Substitutions in a minibinder against dCTP deaminase

The target was dCTP deaminase from Haloarculaceae.

Target sequence: MPSPVEFLDGLIHEPSQVDDDGVSLTAGQVYRITEAGQADFGGEEYADPATEPVDTERRDAADEYGWWELDAGTYLLAFNESLQSANVSFVLQPHERLLALGASHPTAHVTDVGPVPLSVPEAGVALKENAQVSRLVDTD

Starting binder sequence: SEEEELLRRVEKKQRNLRQALRYLYKLVEENKDDYPEIAEYVIEVAEQLEIIFDYYFSYAYDRGDLVGALEVLRERMRYIFKIERAVRKVIQQ

The two are predicted to dock like this:
């Protein structure tokens, strides 16, 4: 099977993100959910939730990257990277670093890497722009 | 607006480009004593590419072609990764 990196665009730093087991994906945007979506049996009555981006806050004026300072709750996490794969699937799972912070997102077989729900623990979590938050791994 | 979103994407890619260059120069700095000719080569190549890509970026950006400007930034990033891969192969042998 081809490596996931062959199907990815938008990497931040290839040597840091790619290893023999897969590719780390990076936090590109975090959205809060502001209005509920809905789902039905057939999809005719499906509606996406309403969302808005969470702003970042710079901690150091010399640093070009800010932080998402997230309170407890469920958000949508979007990656910097995009995956285009018509007939090849990979496993998308939380990065060990994200799990160690008490945050998570679902593990799933994917053919694209659209936004995923992000669960933030009671104590909150801070994510820096481009933090490595997920792994895309080959099932082989 | 669509223009505002494209401008935000340009700014983000410029930041990521600068970060990618910092990684490359850090790698060079860490290995320059053991591989001085590689360090010289990488700095020279990166400077020449900067001149070329700054020209093409400015040409697109100044004419309002933000999609073209994004593509120039994408291509520049691709070359930075190509250079870093080559350097890492030599260092690892």
């Amino acid at each position: 099977m081809p490596s996931p990196v062959e199907f990815l665009d938008g990497l931040i730093h290839e040597p840091s993100q790619v290893d023999d087991d897969g590719v780390s994906l990076t936090a590109g945007q975090v959205y809060r959910i502001t209005e509920a979506g809905q789902a039905d049996f057939g999809g005719e009555e499906y509606a996406d939730p309403a969302t808005e981006p969470v702003d970042t806050e710079r901690r150091d004026a010399a640093d070009e990257y800010g932080w998402w300072e997230l309170d407890a709750g469920t958000y949508l996490l979007a990656f910097n990277e995009s995956l285009q794969s018509a007939n090849v699937s990979f496993v998308l799972q939380p990065h060990e670093r994200l799990l160690a912070l008490g945050a998570s997102h679902p593990t799933a077989h994917v053919t694209d890497v659209g936004p995923v729900p992000l669960s933030v623990p009671e104590a909150g979590v801070a994510l820096k722009e481009n933090a490595q938050v997920s792994r895309l791994v080959d099932t082989d | 607006s669509e223009e505002e979103e494209l401008l935000r994407r340009v700014e983000k890619k410029q930041r990521n480009l600068r970060q990618a260059l910092r990684y490359l120069y850090k790698l060079v700095e860490e290995n320059k004593d053991d591989y001085p000719e590689i360090a010289e080569y990488v700095i020279e190549v990166a400077e020449q590419l900067e001149i070329i890509f700054d020209y093409y970026f400015s040409y697109a950006y100044d004419r309002g072609d933000l999609v073209g400007a994004l593509e120039v930034l994408r291509e520049r990033m691709r070359y930075i990764f190509k250079i870093e891969r080559a350097v890492r192969k030599v260092i690892q042998q």

Nothing here was measured experimentally; all structures and binding effects were computational predictions.

The first trial changed R to W at position 15, in the binder's first helix. The arginine had formed a salt bridge with target E129, lain against E64 and Y65, and hydrogen-bonded to the backbone of E64. Predicted affinity was far lower, and the starting design remained the parent, the best design so far. The variant could not be placed reliably on the target. A bulky, neutral ring was probably a poor replacement for a flexible positive side chain between acidic residues.

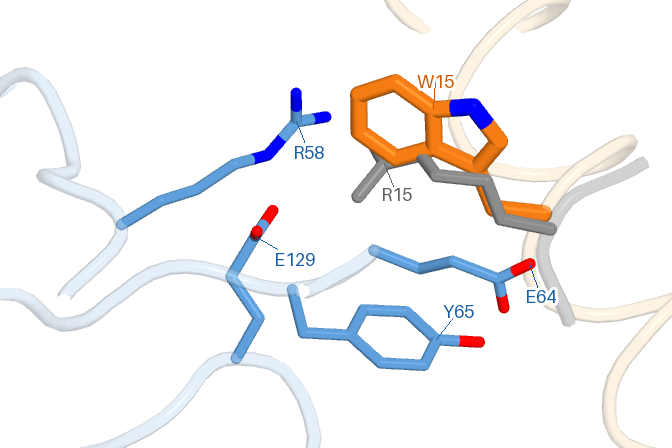
R to W at binder position 15, with the old side chain in gray, the new one in orange, and target R58, E64, Y65 and E129 in blue. Dashes in these pictures mark polar contacts in a single prediction; the text follows the consensus of the predictions, so the two can differ.

Trial 2 changed F to N at position 81, in the third helix, where the phenylalanine had rested on target L11, I12, H13 and E14. The variant was predicted to bind much more tightly and became the parent. N81 kept the contact with target E14 and hydrogen-bonded to the backbone of L11. Farther away, binder E5 gained a hydrogen bond to target Y31, and binder R8 settled against target P53. The exposed backbone of the target loop apparently suited a small amide better than a large ring, which could cover its polar groups but not pair with them.

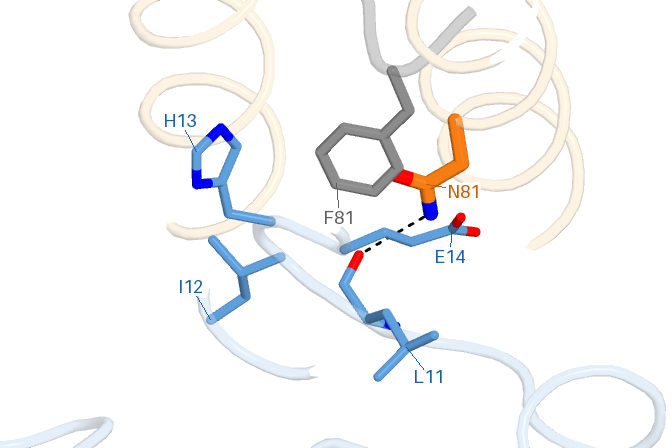
F to N at binder position 81, with target L11, I12, H13 and E14.

Trial 3 combined E to P at position 5, K to H at 12, Q to A at 19 and R to E at 78. In the parent, E5 had bonded to target Y31, K12 to target G28, E129 and N130, and R78 to target D9, while Q19 lay against target I12 and Y65. The combination ranked far worse. H12 kept the hydrogen bonds but lost the salt bridge to target E129, A19 only grazed the surface, and P5 and E78 made no lasting contact. A new salt bridge from binder R8 to target D55 did not compensate. Lost charge pairs and proline's tendency to disturb helices may both have contributed.

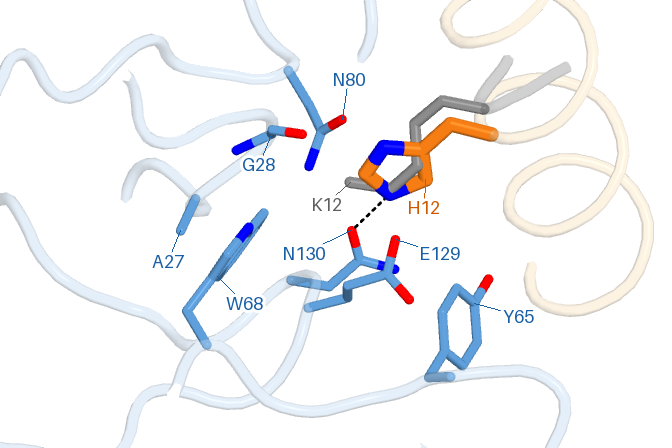
K to H at binder position 12, with target residues including G28, Y65, E129 and N130.

In trial 4, R to W at position 15 was joined by Q to M at 19, Y to R at 23 and R to T at 74. The original arginines had paired with target E129 and D9, respectively, and Q19 and Y23 had together covered target I12, H13 and Y65. The predicted effect was strongly negative. The binder moved to a different pose, with W15 and M19 against target Y46, R23 against target P115, and T74 against target Q84 and A86. The original site had probably become less favorable, in keeping with the effect of W15 alone.

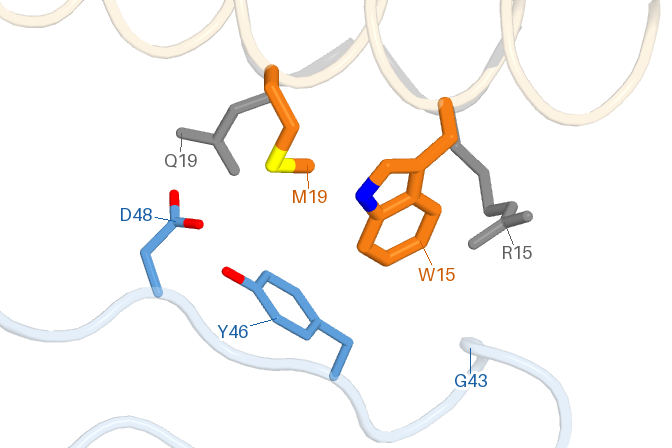
R to W at binder position 15 and Q to M at 19, with target G43, Y46 and D48.

Trial 5 altered the first helix with E to I at position 5, R to K at 15, R to H at 18 and Y to S at 23. E5 had hydrogen-bonded to target Y31, R15 and R18 had paired with target E129 and E64, and Y23 had leaned on target I12 and H13. This design was predicted to bind much more weakly, and no dependable model of its complex emerged. Lysine has less reach than arginine and histidine is mostly uncharged, so poorer pairing with the glutamates was one plausible cause.

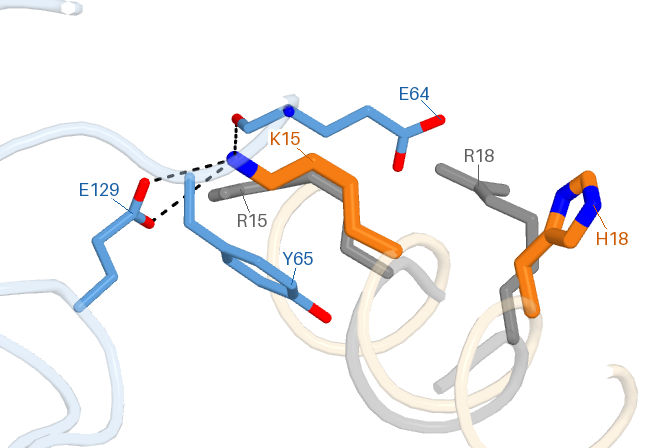
R to K at binder position 15 and R to H at 18, with target E64, Y65 and E129.

Trial 6 changed K to W at position 12, R to N at 15, N to S at 16 and R to K at 22. K12 and R15 had shared target E129, R22 had paired with target E64, and N16 had hydrogen-bonded to target Y65, N80 and N130. Predicted affinity fell sharply. The binder's placement was too uncertain to read new contacts from it. Removing positive charges while shortening residue 16 may have dismantled the polar center of the interface.

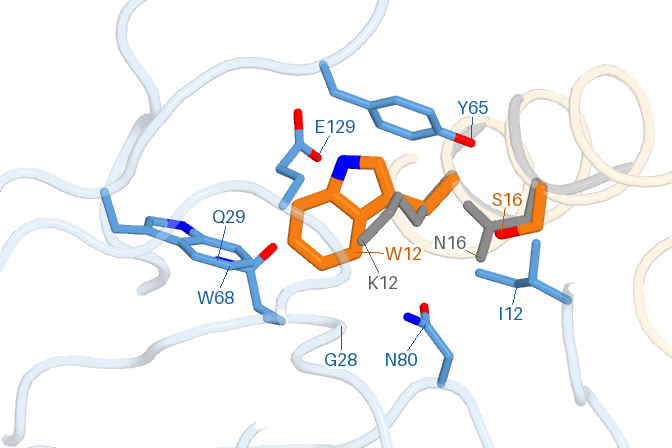
K to W at binder position 12 and N to S at 16, with target residues including G28, Y65, N80 and E129.

Trial 7 also used N to S at position 16, now with R to Q at 8 and R to Y at both 85 and 88. Besides the hydrogen bonds of N16, the parent had R8 against target P53, R85 paired with target E14, and R88 against target P15. The variant ranked far worse and found no well-defined position on the target. Serine may have been too short to replace asparagine, and tyrosine could not supply a salt bridge, but these effects were not separated.

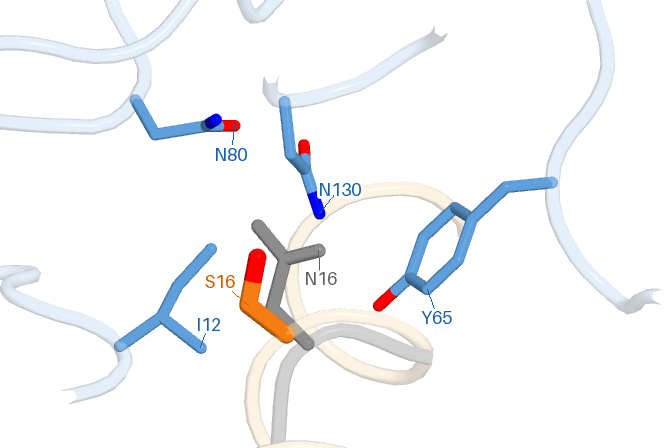
N to S at binder position 16, with target I12, Y65, N80 and N130.

Trial 8 made a single substitution, Q to F at position 19, where the glutamine had lain against target I12 and Y65. Predicted affinity was much lower. F19 touched the same residues, and binder E84 gained packing against target H13. However, the hydrogen bonds from binder K12 to target N130 and from binder N16 to target N80 disappeared, as did the contact of binder R8 with target P53. Although its neighbors offered a hydrophobic surface, the rigid ring may have nudged the helix away from its other partners.

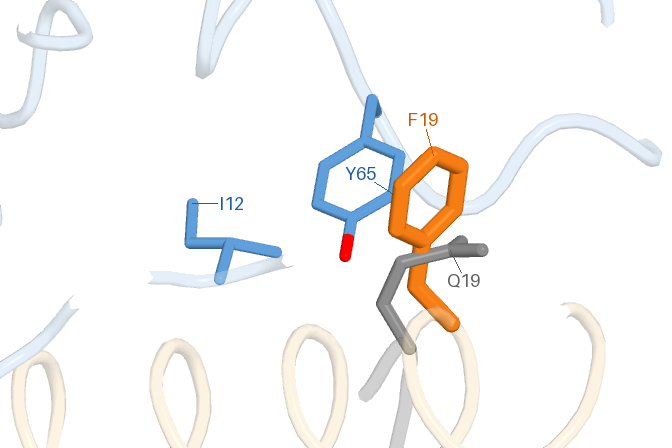
Q to F at binder position 19, with target I12 and Y65.

Trial 9 changed R to E at position 18, whose arginine had formed a salt bridge with target E64. The variant was predicted to bind more weakly. E18 sat close to that same glutamate, so repulsion had probably replaced attraction, outweighing a new hydrogen bond from binder Q19 to target Y65.

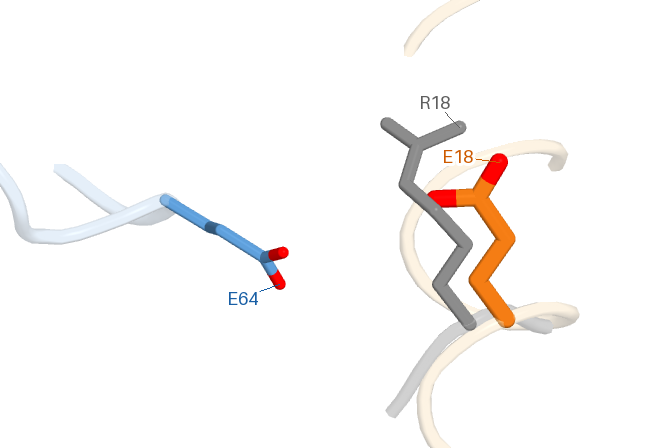
R to E at binder position 18, with target E64.

Trial 10 changed E to I at position 84, in the third helix. The glutamate had hydrogen-bonded to target H13 and rested against P15. The predicted effect was large and negative, and the complex could not be modelled with confidence. Isoleucine could in principle pack against a proline, but its side chain cannot form hydrogen bonds, which suggested that the polar link to the histidine mattered.

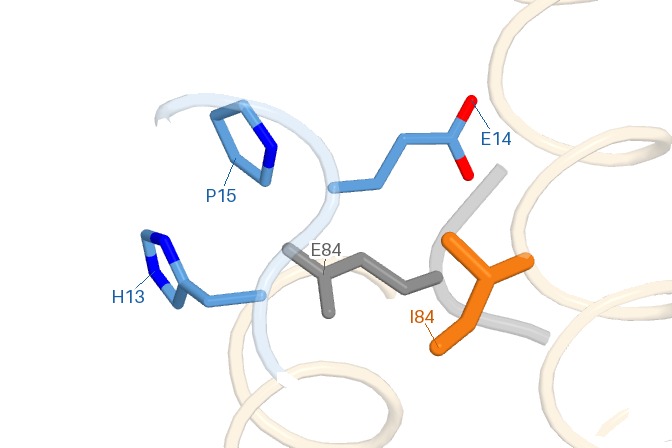
E to I at binder position 84, with target H13, E14 and P15.

Trial 12 was preceded by a single substitution in the first helix, trial 11, which changed K to V at position 12. The lysine had stretched along target Y65, formed a salt bridge with E129, and hydrogen-bonded to N130 and the backbone of G28. The variant ranked worse than the parent. V12 merely brushed target N80, most likely because a short, nonpolar side chain had neither the reach nor the charge for this site.

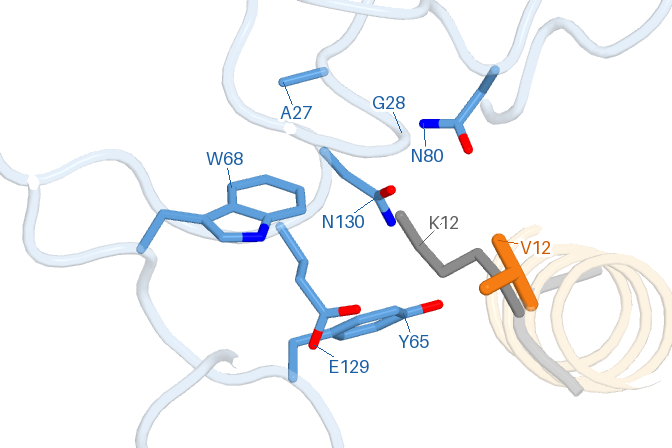
K to V at binder position 12, with target residues including G28, Y65, N80, E129 and N130.

Trial 12 combined R to E at position 8, N to K at 16, E to K at 84 and R to K at 85. R8 had touched target P53, N16 had bonded to target Y65, N80 and N130, and E84 and R85 had engaged target H13 and E14. Predicted affinity was far lower, with no trustworthy bound arrangement. A long lysine may have fitted badly in the space used by N16, although either charge reversal could also have been responsible.

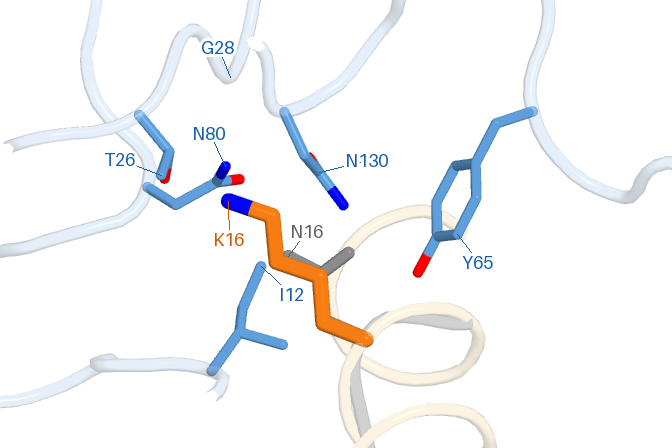
N to K at binder position 16, with target residues including I12, Y65, N80 and N130.

Trial 13 changed R to K at position 8, K to T at 12, N to M at 16 and Y to H at 23. These residues had run along the first helix from target P53, past E129 and N130, to I12 and H13. The design was predicted to bind far more weakly. Its contacts could not be assigned with any certainty, but threonine lacks lysine's charge and methionine lacks asparagine's amide, so the central polar network had probably suffered.

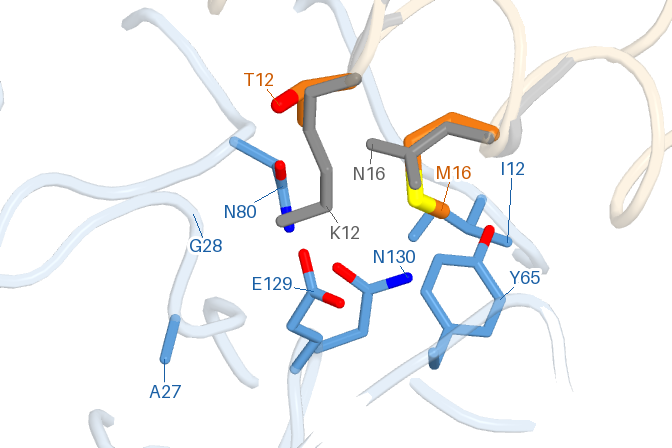
N to M at binder position 16 and K to T at 12, with target residues including G28, Y65, N80, E129 and N130.

Trial 14 brought together R to K at position 15, Y to I at 23, E to M at 84 and R to L at 85. R15 had spanned target E64, Y65 and E129, while the other three had lined the target stretch from I12 to P15. It ranked far worse, and its binding pose was unresolved. Nonpolar side chains at 84 and 85 could not reproduce the bonds to target H13 and E14, a possible explanation consistent with trial 10.

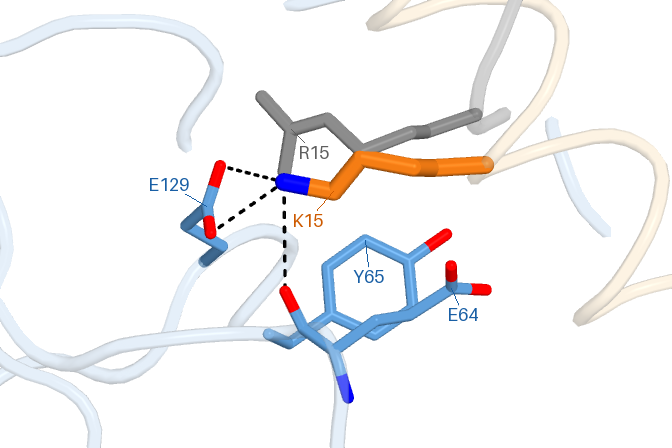
R to K at binder position 15, with target E64, Y65 and E129.

Trial 15 changed V to A at position 10, L to V at 17, A to S at 20 and L to Y at 27, all in the first helix. A20 had lightly touched target I12, and the others had made no consistent contact with the target. The predicted effect was positive, and all four substitutions passed into the new parent. S20 hydrogen-bonded to the backbone of target I12, and binder M77 now packed against I12 too. A small hydroxyl pairing with the loop backbone was the most visible explanation, but serine was not tested alone, and the other substitutions may have adjusted how the helices sat.

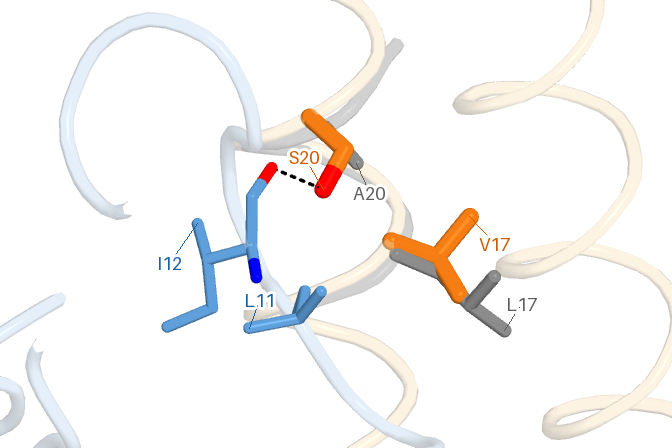
A to S at binder position 20 and L to V at 17, with target L11 and I12.

Trial 16 changed E to F at position 5, where the glutamate had hydrogen-bonded to target Y31. Predicted affinity was lower than that of the new parent. F5 did not settle against the tyrosine or any other target residue, and binder K12 lost its packing with target Y65 and E129 and its hydrogen bond to N130. The glutamate may therefore have helped to hold this end of the helix in place.

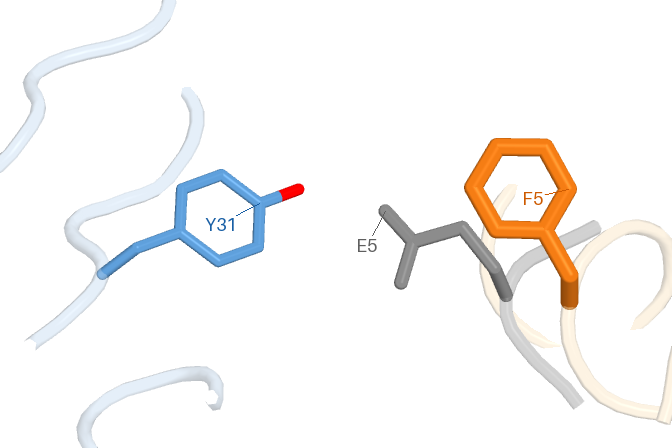
E to F at binder position 5, with target Y31.

Trial 17 combined Q to L at position 19 and S to A at 20 with two substitutions in the second helix, Y to E at 41 and A to V at 46. Q19 had touched target I12 and Y65, S20 had bonded to the backbone of target I12, and the other two had no regular target partners. The variant was predicted to bind more weakly. L19 preserved the packing, A20 lost the hydrogen bond, and E41 and V46 stayed out of the interface. This supported a role for serine without isolating it.

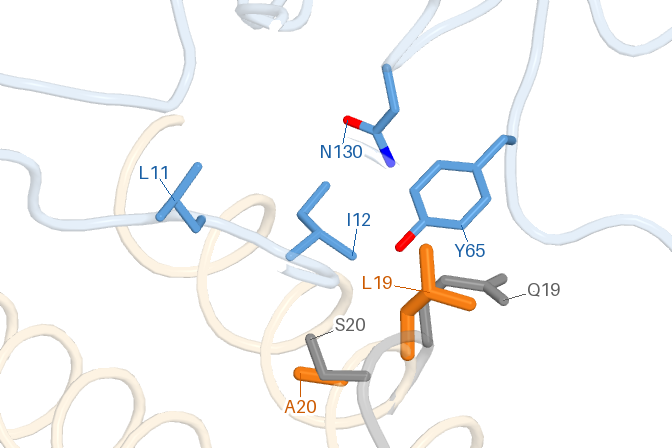
Q to L at binder position 19 and S to A at 20, with target L11, I12, Y65 and N130.

Trial 18 changed K to V at position 13, where the lysine had only skimmed target N80. Predicted affinity was essentially unchanged, and the parent was kept. V13 made no persistent target contact, while binder N81 gained a hydrogen bond to the backbone of target E14. Unlike its neighbor K12, this lysine seemed to contribute little.

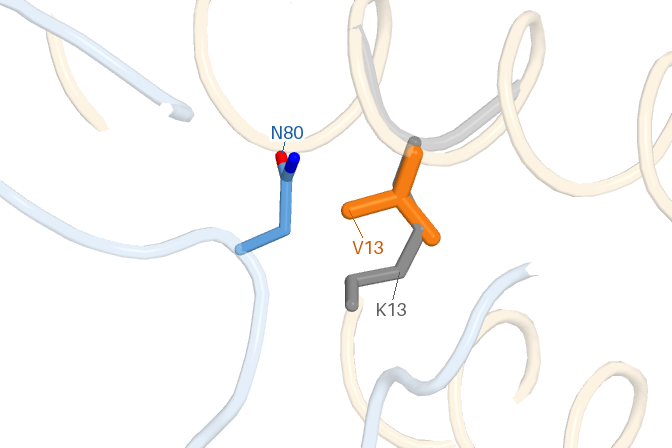
K to V at binder position 13, with target N80.

The best design was the one from trial 15, which was predicted to bind far more tightly than the starting design. It carried F to N at position 81, together with V to A at 10, L to V at 17, A to S at 20 and L to Y at 27, and its interface was modelled with confidence.

Final binder sequence: SEEEELLRRAEKKQRNVRQSLRYLYKYVEENKDDYPEIAEYVIEVAEQLEIIFDYYFSYAYDRGDLVGALEVLRERMRYINKIERAVRKVIQQ

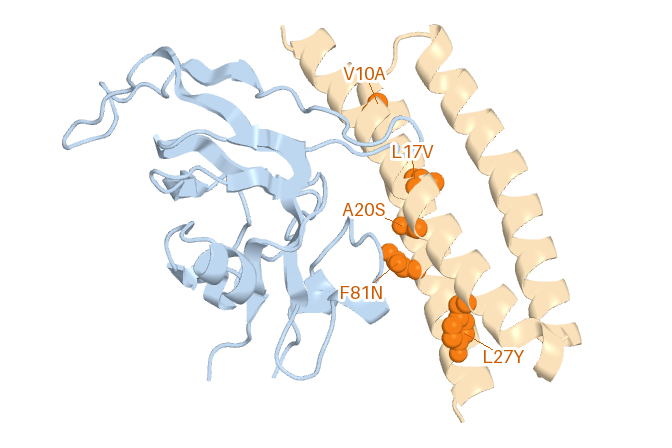
The whole final complex, with the target in pale blue, the binder in pale orange, and side chains that differ from the start as orange spheres.

Overall, the predictions favored a largely polar binding face on the first and third helices. In the first helix, they favored long positive side chains, with K12 and R15 at target E129 and R18 and R22 at target E64. The amide of N16 linked target Y65, N80 and N130, E5 bonded to target Y31, and Q19 and Y23 supplied packing. In the third helix, E84 and R85 complemented target H13 and E14. Single substitutions supported the choices at positions 5, 12, 15, 18, 19 and 84, whereas 16, 22, 23 and 85 were changed only in combinations.

The predictions also favored small polar side chains able to bond with the target backbone at L11 and I12, clearly so for binder N81 and more tentatively for S20. They argued against aromatic rings at binder positions 5, 15, 19 and 81, against a negative charge facing target E64, and against trading the charged, hydrogen-bonding side chains at binder positions 12 and 84 for nonpolar ones.